User: The target is molybdopterin-guanine dinucleotide biosynthesis protein B from Alphaproteobacteria.

Target sequence: MKIFGISGSSGSGKTTLLEKIIPVLCAHGIKVSTIKHTHHQFDMDKPGKDSFRQREAGAGEVMLASSKRWALLHELRDEEEPEIEKLIKHMTPVDLVLVEGFKFNNHPKIEVYRPSYGRDPLWPNDPTIVAVASDENITTDGRDILDLNDFKAISLYILDYLNLEKADA

Starting minibinder: MKIEIQSAASVVQLSADGKQWEVLLTLFFKDEDGRQYAAFQLFDRPADEESYEEVIEREERAFVALVREIAEQ

Here is the predicted structure of the unmutated complex.
């Protein structure tokens, strides 16, 4: 299972790019899942009123269930394992995990960069950004440059970078 | 107990039978003593007519409220 990131400024189109490349990857026979990581500020309570029934599922675990959903709460062990690694253990196994967020992790990333937005690019300060996908002609320090609108080329770039096997597409 | 939400993650994955896209929603949080926890919720990805980001933000807020409700009893 391989991990590859999509980074970029808020509103640059990261989620849209993810949605566009998933069908291309699936057409190449790649089983893919996505992760979106968010670091919430302290949030205010009380949006919804679902009724859950609580029961103990095991030592240090609580299971919640309703008619259409379930949730599991459990204490994490005193491990220093990164959150992304803990999360991956609970996922259905796939060939590729596309990640939005987890800025501290060393997985390779593509930056979505739209110069007209007027924000500084991320790639100069992040060596894990291996390529920049832009909607304009740009200059980098030798990093690969991709056309943000060419979803097939971006998908194939990721597969080649990770040495993933391609099916007929 | 009083909890502090550290972060959240949403995973979009194909169901085991390959017929439905699912969302696995995770919260990472701590209690007053610094103990670490994870809470997981699985549900079907909503129909294409709703913005994925709007749905995830709504579901995250609801899940935070639920986890606080459970934890503080």
């Amino acid at each position: 299972m391989k991990i590859f990131g999509i980074s970029g400024s808020s509103g640059s189109g990261k989620t849209t790019l993810l949605e566009k490349i998933i069908p291309v990857l699936c057409a190449h026979g790649i089983k893919v899942s996505t992760i979106k990581h968010t670091h919430h500020q302290f949030d205010m309570d009380k949006p919804g009123k679902d009724s859950f029934r609580q029961r103990e599922a095991g030592a240090g675990e609580v299971m919640l269930a309703s008619s259409k959903r379930w949730a599991l709460l459990h204490e994490l062990r005193d491990e220093e394992e990164p959150e992304i690694e803990k999360l991956i253990k609970h996922m259905t196994p796939v060939d590729l995990v596309l990640v939005e967020g987890f800025k501290f992790n060393n997985h390779p990333k593509i930056e979505v960069y739209r110069p007209s937005y007027g924000r500084d690019p991320l790639w100069p300060n992040d060596p894990t950004i291996v390529a920049v996908a832009s909607d304009e002609n740009i200059t980098t320090d030798g990093r690969d440059i991709l056309d943000l609108n060419d979803f097939k080329a971006i998908s194939l770039y990721i597969l080649d970078y990770l040495n993933l096997e391609k099916a007929d597409a | 107990m009083k909890i502090e939400i550290q972060s959240a993650a949403s995973v979009v994955q194909l169901s085991a039978d390959g017929k439905q896209w699912e969302v696995l929603l995770t919260l990472f949080f701590k209690d007053e003593d610094g103990r670490q926890y994870a809470a997981f919720q699985l549900f079907d990805r909503p129909a294409d007519e709703e913005s994925y980001e709007e749905v995830i933000e709504r579901e995250e807020r609801a899940f935070v409220a639920l986890v606080r409700e459970i934890a503080e009893q």

Every structure and binding outcome here comes from computation rather than experiment.

What happens if the binder changes from E to T at position 4 and Q to K at position 36?

Expert: Predicted affinity is higher, so this mutant becomes the parent, the design that further changes build on and are compared with. Position 4 has no lasting target contact either way. On the binder's third strand, K36 keeps the backbone hydrogen bond and packing that Q36 has with target L76. Contacts shift elsewhere, but nothing clearly explains the gain.

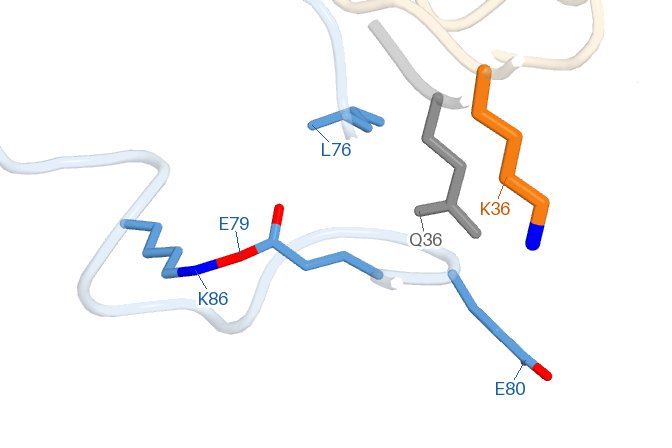
Q to K at position 36 near target L76, E79, E80 and K86, with the old side chain gray, the new one orange and target residues blue. Here and below, any dashes link polar atoms that lie close in one sampled model; some don't hold up in repeat predictions, and the text doesn't count them.

User: What about V to A at position 11?

Expert: The change is predicted to be harmless but no help, and the parent stays. V11, on the first strand, rests against target I35, L87, I88 and M91, a patch that alanine only grazes. Binder Q13 gains a hydrogen bond to the backbone of target T92, which may compensate.

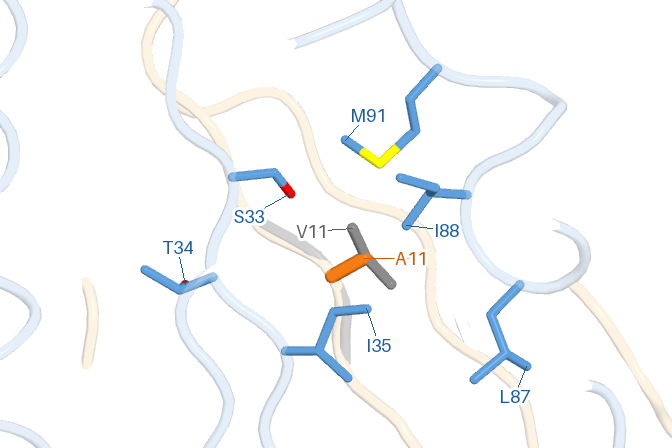
V to A at position 11, with target I35, L87, I88 and M91.

User: And A to I at position 38 with E to A at position 69?

Expert: The pair is predicted to destabilize the complex and is dropped. In the parent, third-strand A38 pairs its backbone with target H74 and touches L76, while the binder's helical E69 only skims target P47 and F52. The mutant cannot be placed reliably, so its contacts offer no explanation.

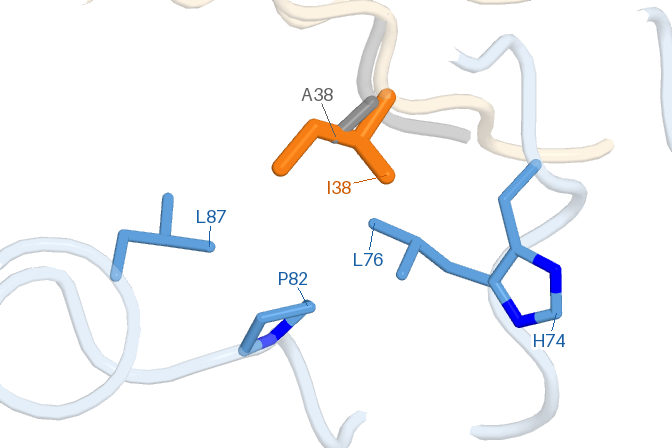
A to I at position 38, with target H74, L76, P82 and L87.

User: How do S to Y at position 7 and Q to L at position 13 fare?

Expert: Predicted affinity is lower, so the parent stands. On the first strand, S7 hydrogen-bonds to target E81, and Q13 to target S33. Leucine's side chain cannot form such a bond, which may matter, but the mutant's placement is uncertain and either change could be responsible.

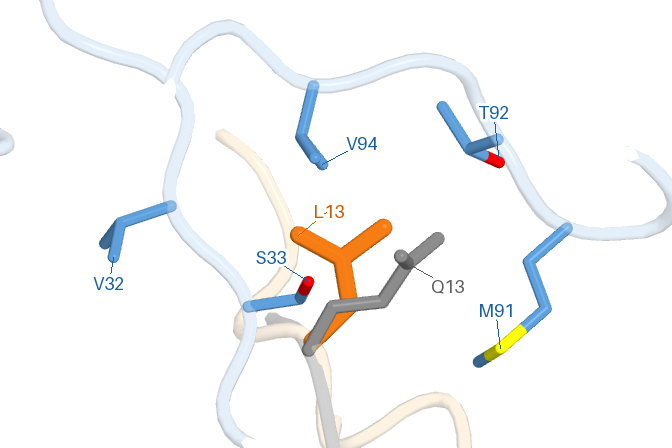
Q to L at position 13, with target S33, M91 and T92.

User: What does A to E at position 38 do?

Expert: It is predicted to stabilize the complex and joins the parent. Glutamate keeps the backbone bond to target H74 and the contact with L76, while adding packing and another hydrogen bond with H74. Its longer, polar side chain seems well matched to that histidine.

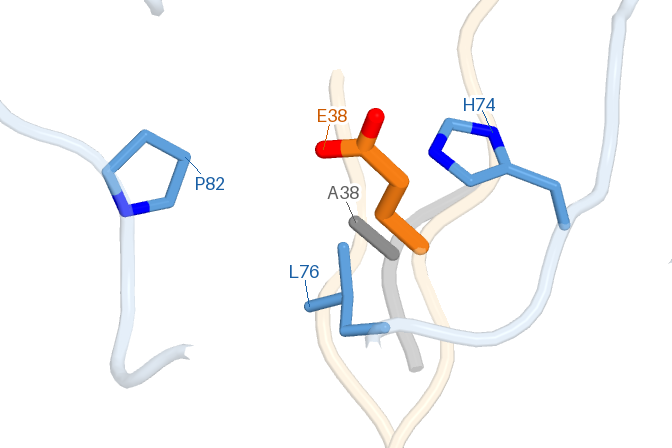
A to E at position 38, with target H74, L76 and P82.

User: What about R to E at position 35 with E to V at position 38?

Expert: Together they are predicted to be harmful, and neither is kept. Binder R35 lightly touches target E75, so glutamate there brings two negative charges close. V38 keeps its backbone pairing with target H74 but loses the extra hydrogen bond. Both effects could contribute.

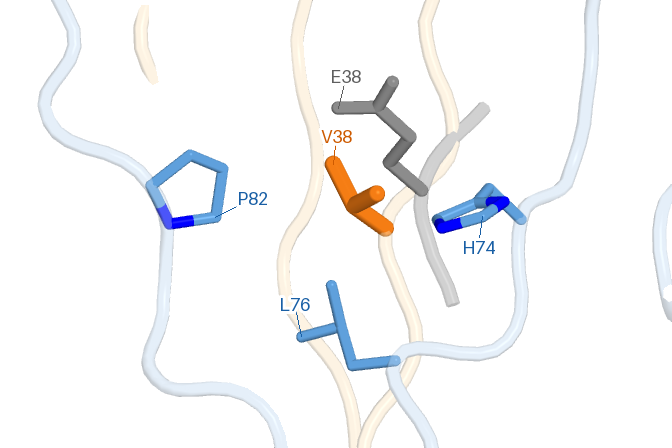
E to V at position 38, with target H74, L76 and P82.

User: And F to Q at position 28?

Expert: This mutant has lower predicted affinity, so F28 stays. From the second strand, its ring lies against target L76, E81, P82 and L87, whereas glutamine reaches only L76 and P82. This largely nonpolar patch probably prefers a broad hydrophobic side chain.

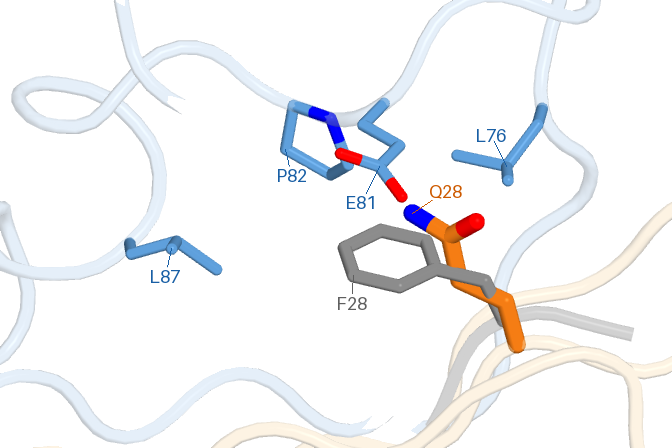
F to Q at position 28, with target L76, E81, P82 and L87.

User: What comes of A to I at position 9 and Q to F at position 13?

Expert: Predicted affinity is far lower, and both are discarded. In the parent, A9 touches target L87, while Q13 hydrogen-bonds to target S33 and the backbone of T92. The mutant has no dependable bound arrangement. As with leucine, losing the polar group at position 13 is a plausible cause, though neither mutant isolates it.

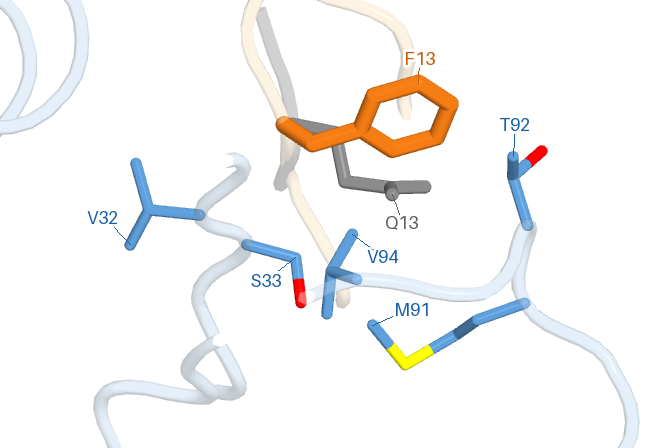
Q to F at position 13, with target S33, M91 and T92.

User: How about F to M at position 29 with S to K at position 51?

Expert: The combination is predicted to be harmful, leaving the parent as it is. Second-strand F29 presses against target L73, while methionine only brushes L73 and M44. Position 51, in a binder loop, hardly meets target E19 either way. The lost ring packing may outweigh new contacts near the binder's N terminus.

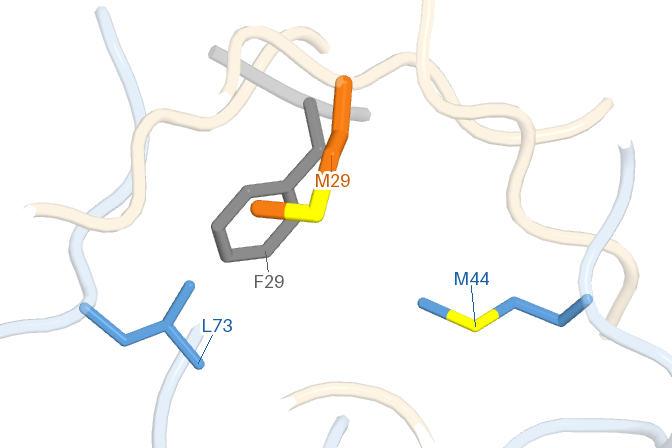
F to M at position 29, with target M44 and L73.

User: What does A to S at position 71 do?

Expert: This change is predicted to be helpful and is carried forward. A71, at the end of the binder's helix, has no consistent target contact, but S71 forms a backbone-to-backbone hydrogen bond with target F52. That bond does not use the hydroxyl, so serine may act by letting the helix end settle differently.

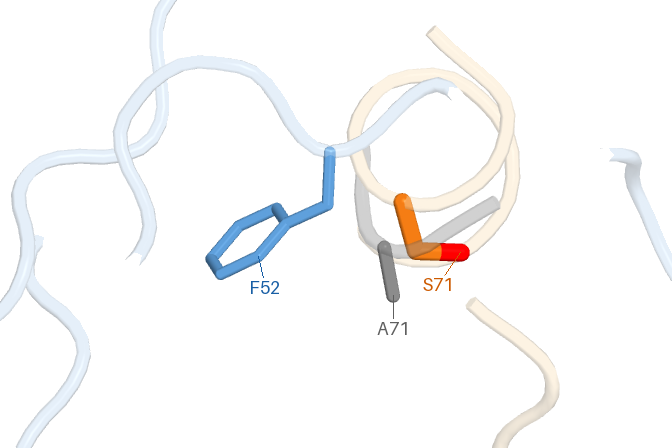
A to S at position 71, with target F52.

User: And Y to H at position 52 with Q to I at position 73?

Expert: They are predicted to destabilize the complex, so the parent remains. Y52, in the binder's helix, touches target T15, E19, I22 and T34 and hydrogen-bonds to T34. Histidine retains only the packing and backbone bond with E19. The binder's terminal residue 73 makes just glancing contacts either way, so position 52 seems the likelier cause.

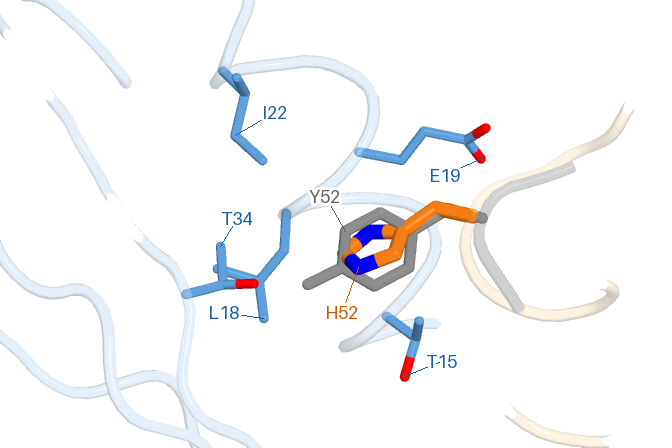
Y to H at position 52, with target T15, E19, I22 and T34.

User: What about K to P at position 36 and Y to P at position 52?

Expert: Predicted affinity is lower, and neither proline is kept. Binder P36 preserves the backbone pairing with target L76, but P52 touches only target E19, losing tyrosine's wider reach. Proline might also strain the strand or the helix.

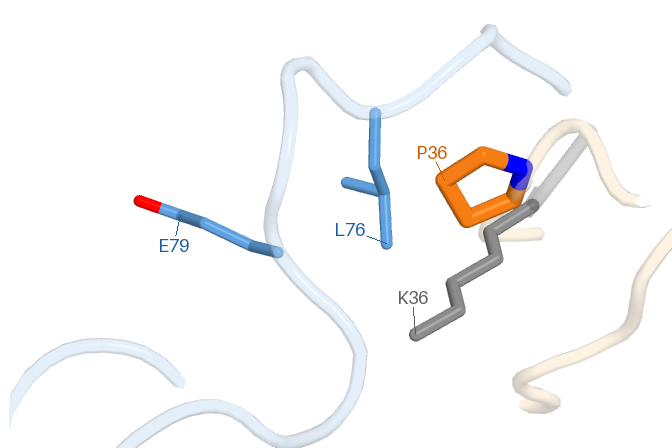
K to P at position 36, with target L76 and E79.

User: How do I to Y at position 5 and Q to L at position 6 fare?

Expert: Predicted affinity is about the same, so the parent is retained. First-strand I5 has packing and a backbone bond with target F42, while Y5 leans on target H40 instead. Position 6 goes from faint contact to a backbone hydrogen bond with target H39. The gains and losses may cancel.

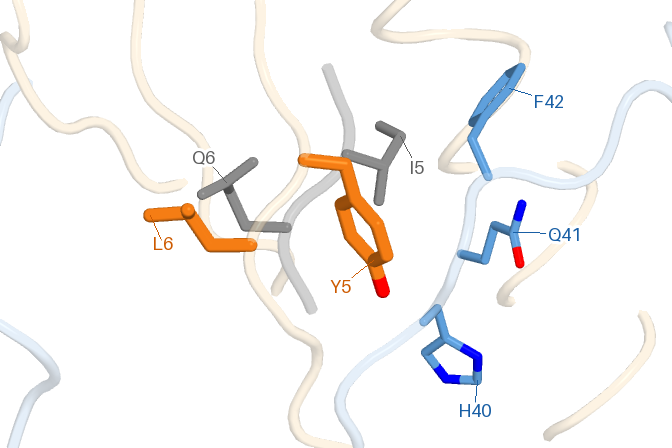
I to Y at position 5 and Q to L at position 6, with target H40, Q41 and F42.

User: What about E to V at position 38 alone?

Expert: It is predicted to be harmful, and E38 stays. Both residues pair backbones with target H74 and touch H74 and L76. This parent lacks the extra hydrogen bond to H74, so the local contacts do not explain the loss. Elsewhere, binder A9 and V11 lose target L87, which may reflect a wider shift.

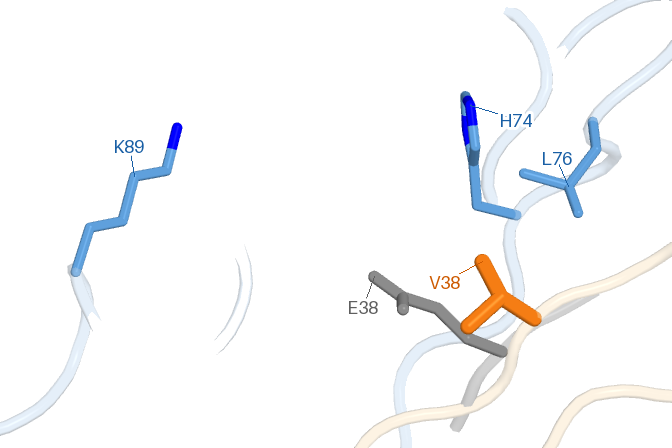
E to V at position 38, with target H74, L76 and K89.

User: And Y to G at position 52 with I to V at position 70?

Expert: This pair is predicted to destabilize the complex and is set aside. In the binder's helix, V70 keeps isoleucine's contacts with target F52 and L64, but G52 holds none of tyrosine's. The missing side chain, and glycine's tendency to loosen helices, are the likelier causes.

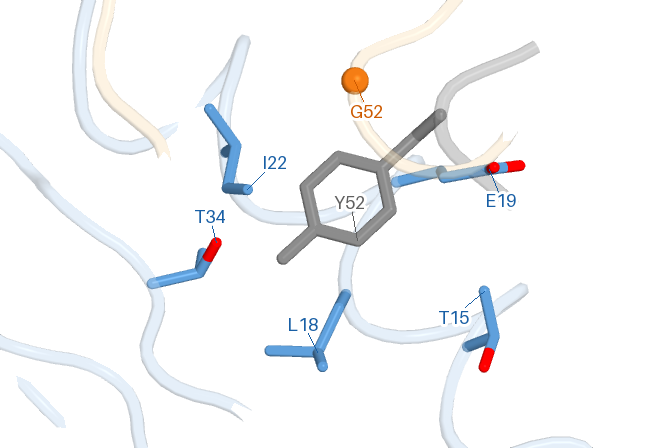
Y to G at position 52, with target T15, E19, I22 and T34.

User: What happens with L to R at position 42 and Y to L at position 52?

Expert: Predicted affinity is higher, and both enter the parent. Third-strand L42 scarcely reaches target M91, whereas the longer arginine lies against W70 and M91. Binder L52 keeps target T15 and E19 but gives up I22 and T34, so tyrosine's full set of contacts is not essential. Leucine may preserve enough packing while arginine adds more, but their shares cannot be separated.

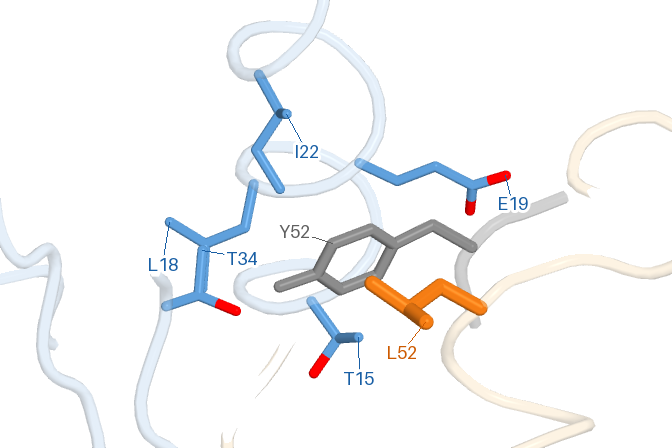
Y to L at position 52, with target T15, E19, I22 and T34.

User: How about A to Y at position 9 with Y to H at position 37?

Expert: The two are predicted to stabilize the complex and are kept. Binder A9 touches only target L87, while Y9 also reaches target H37, P82 and F104 and hydrogen-bonds to E81. Binder position 37 contacts target E75 either way. Tyrosine plausibly fills unused space, though it is not tested alone.

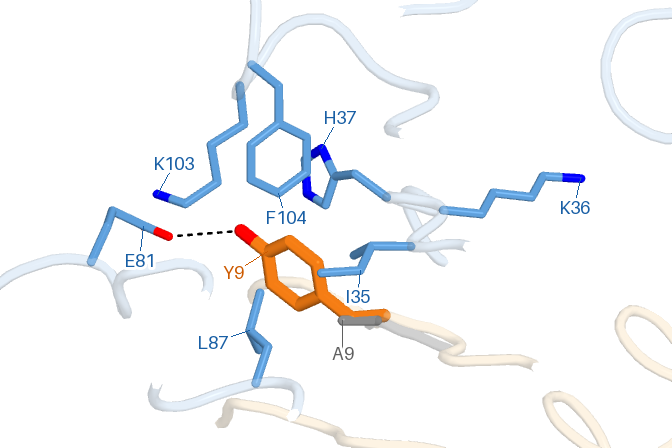
A to Y at position 9, with target H37, E81, L87 and F104.

User: Which design is best overall?

Expert: The current parent, whose predicted affinity is far higher than the starting design's. It carries T4, Y9, K36, H37, E38, R42, L52 and S71.

Final sequence: MKITIQSAYSVVQLSADGKQWEVLLTLFFKDEDGRKHEAFQRFDRPADEESLEEVIEREERAFVALVREISEQ

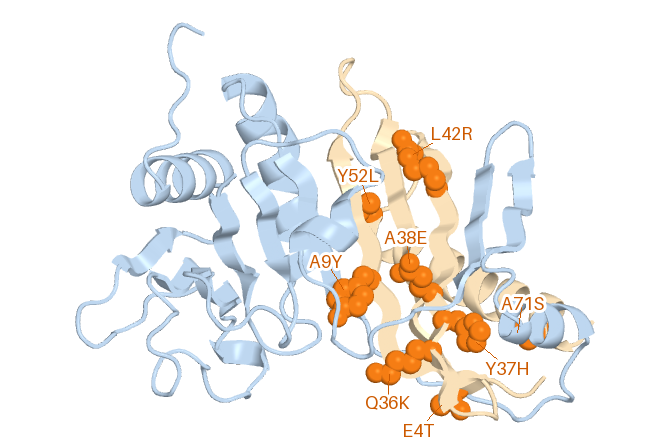
The final complex, with the target pale blue, the binder pale orange and side chains that differ from the start as orange spheres.

User: What does this target want from a binder?

Expert: The predictions favor backbone pairing along two strands: binder positions 8, 10 and 12 with target T38, K36 and T34, and binder positions 36, 38, 40 and 42 with target L76, H74, L72 and W70. Single changes support a large hydrophobic residue at binder position 28, glutamate at 38 and serine at 71, while 11 tolerates alanine. Paired changes suggest, less firmly, tyrosine at 9, glutamine at 13, phenylalanine at 29, arginine at 42 and leucine or tyrosine at 52.

The predictions disfavor glutamine at 28 and valine at 38. On paired evidence only, they also argue against hydrophobic replacements at 13, isoleucine at 38, a negative charge at 35 beside target E75, and histidine, proline or glycine at 52.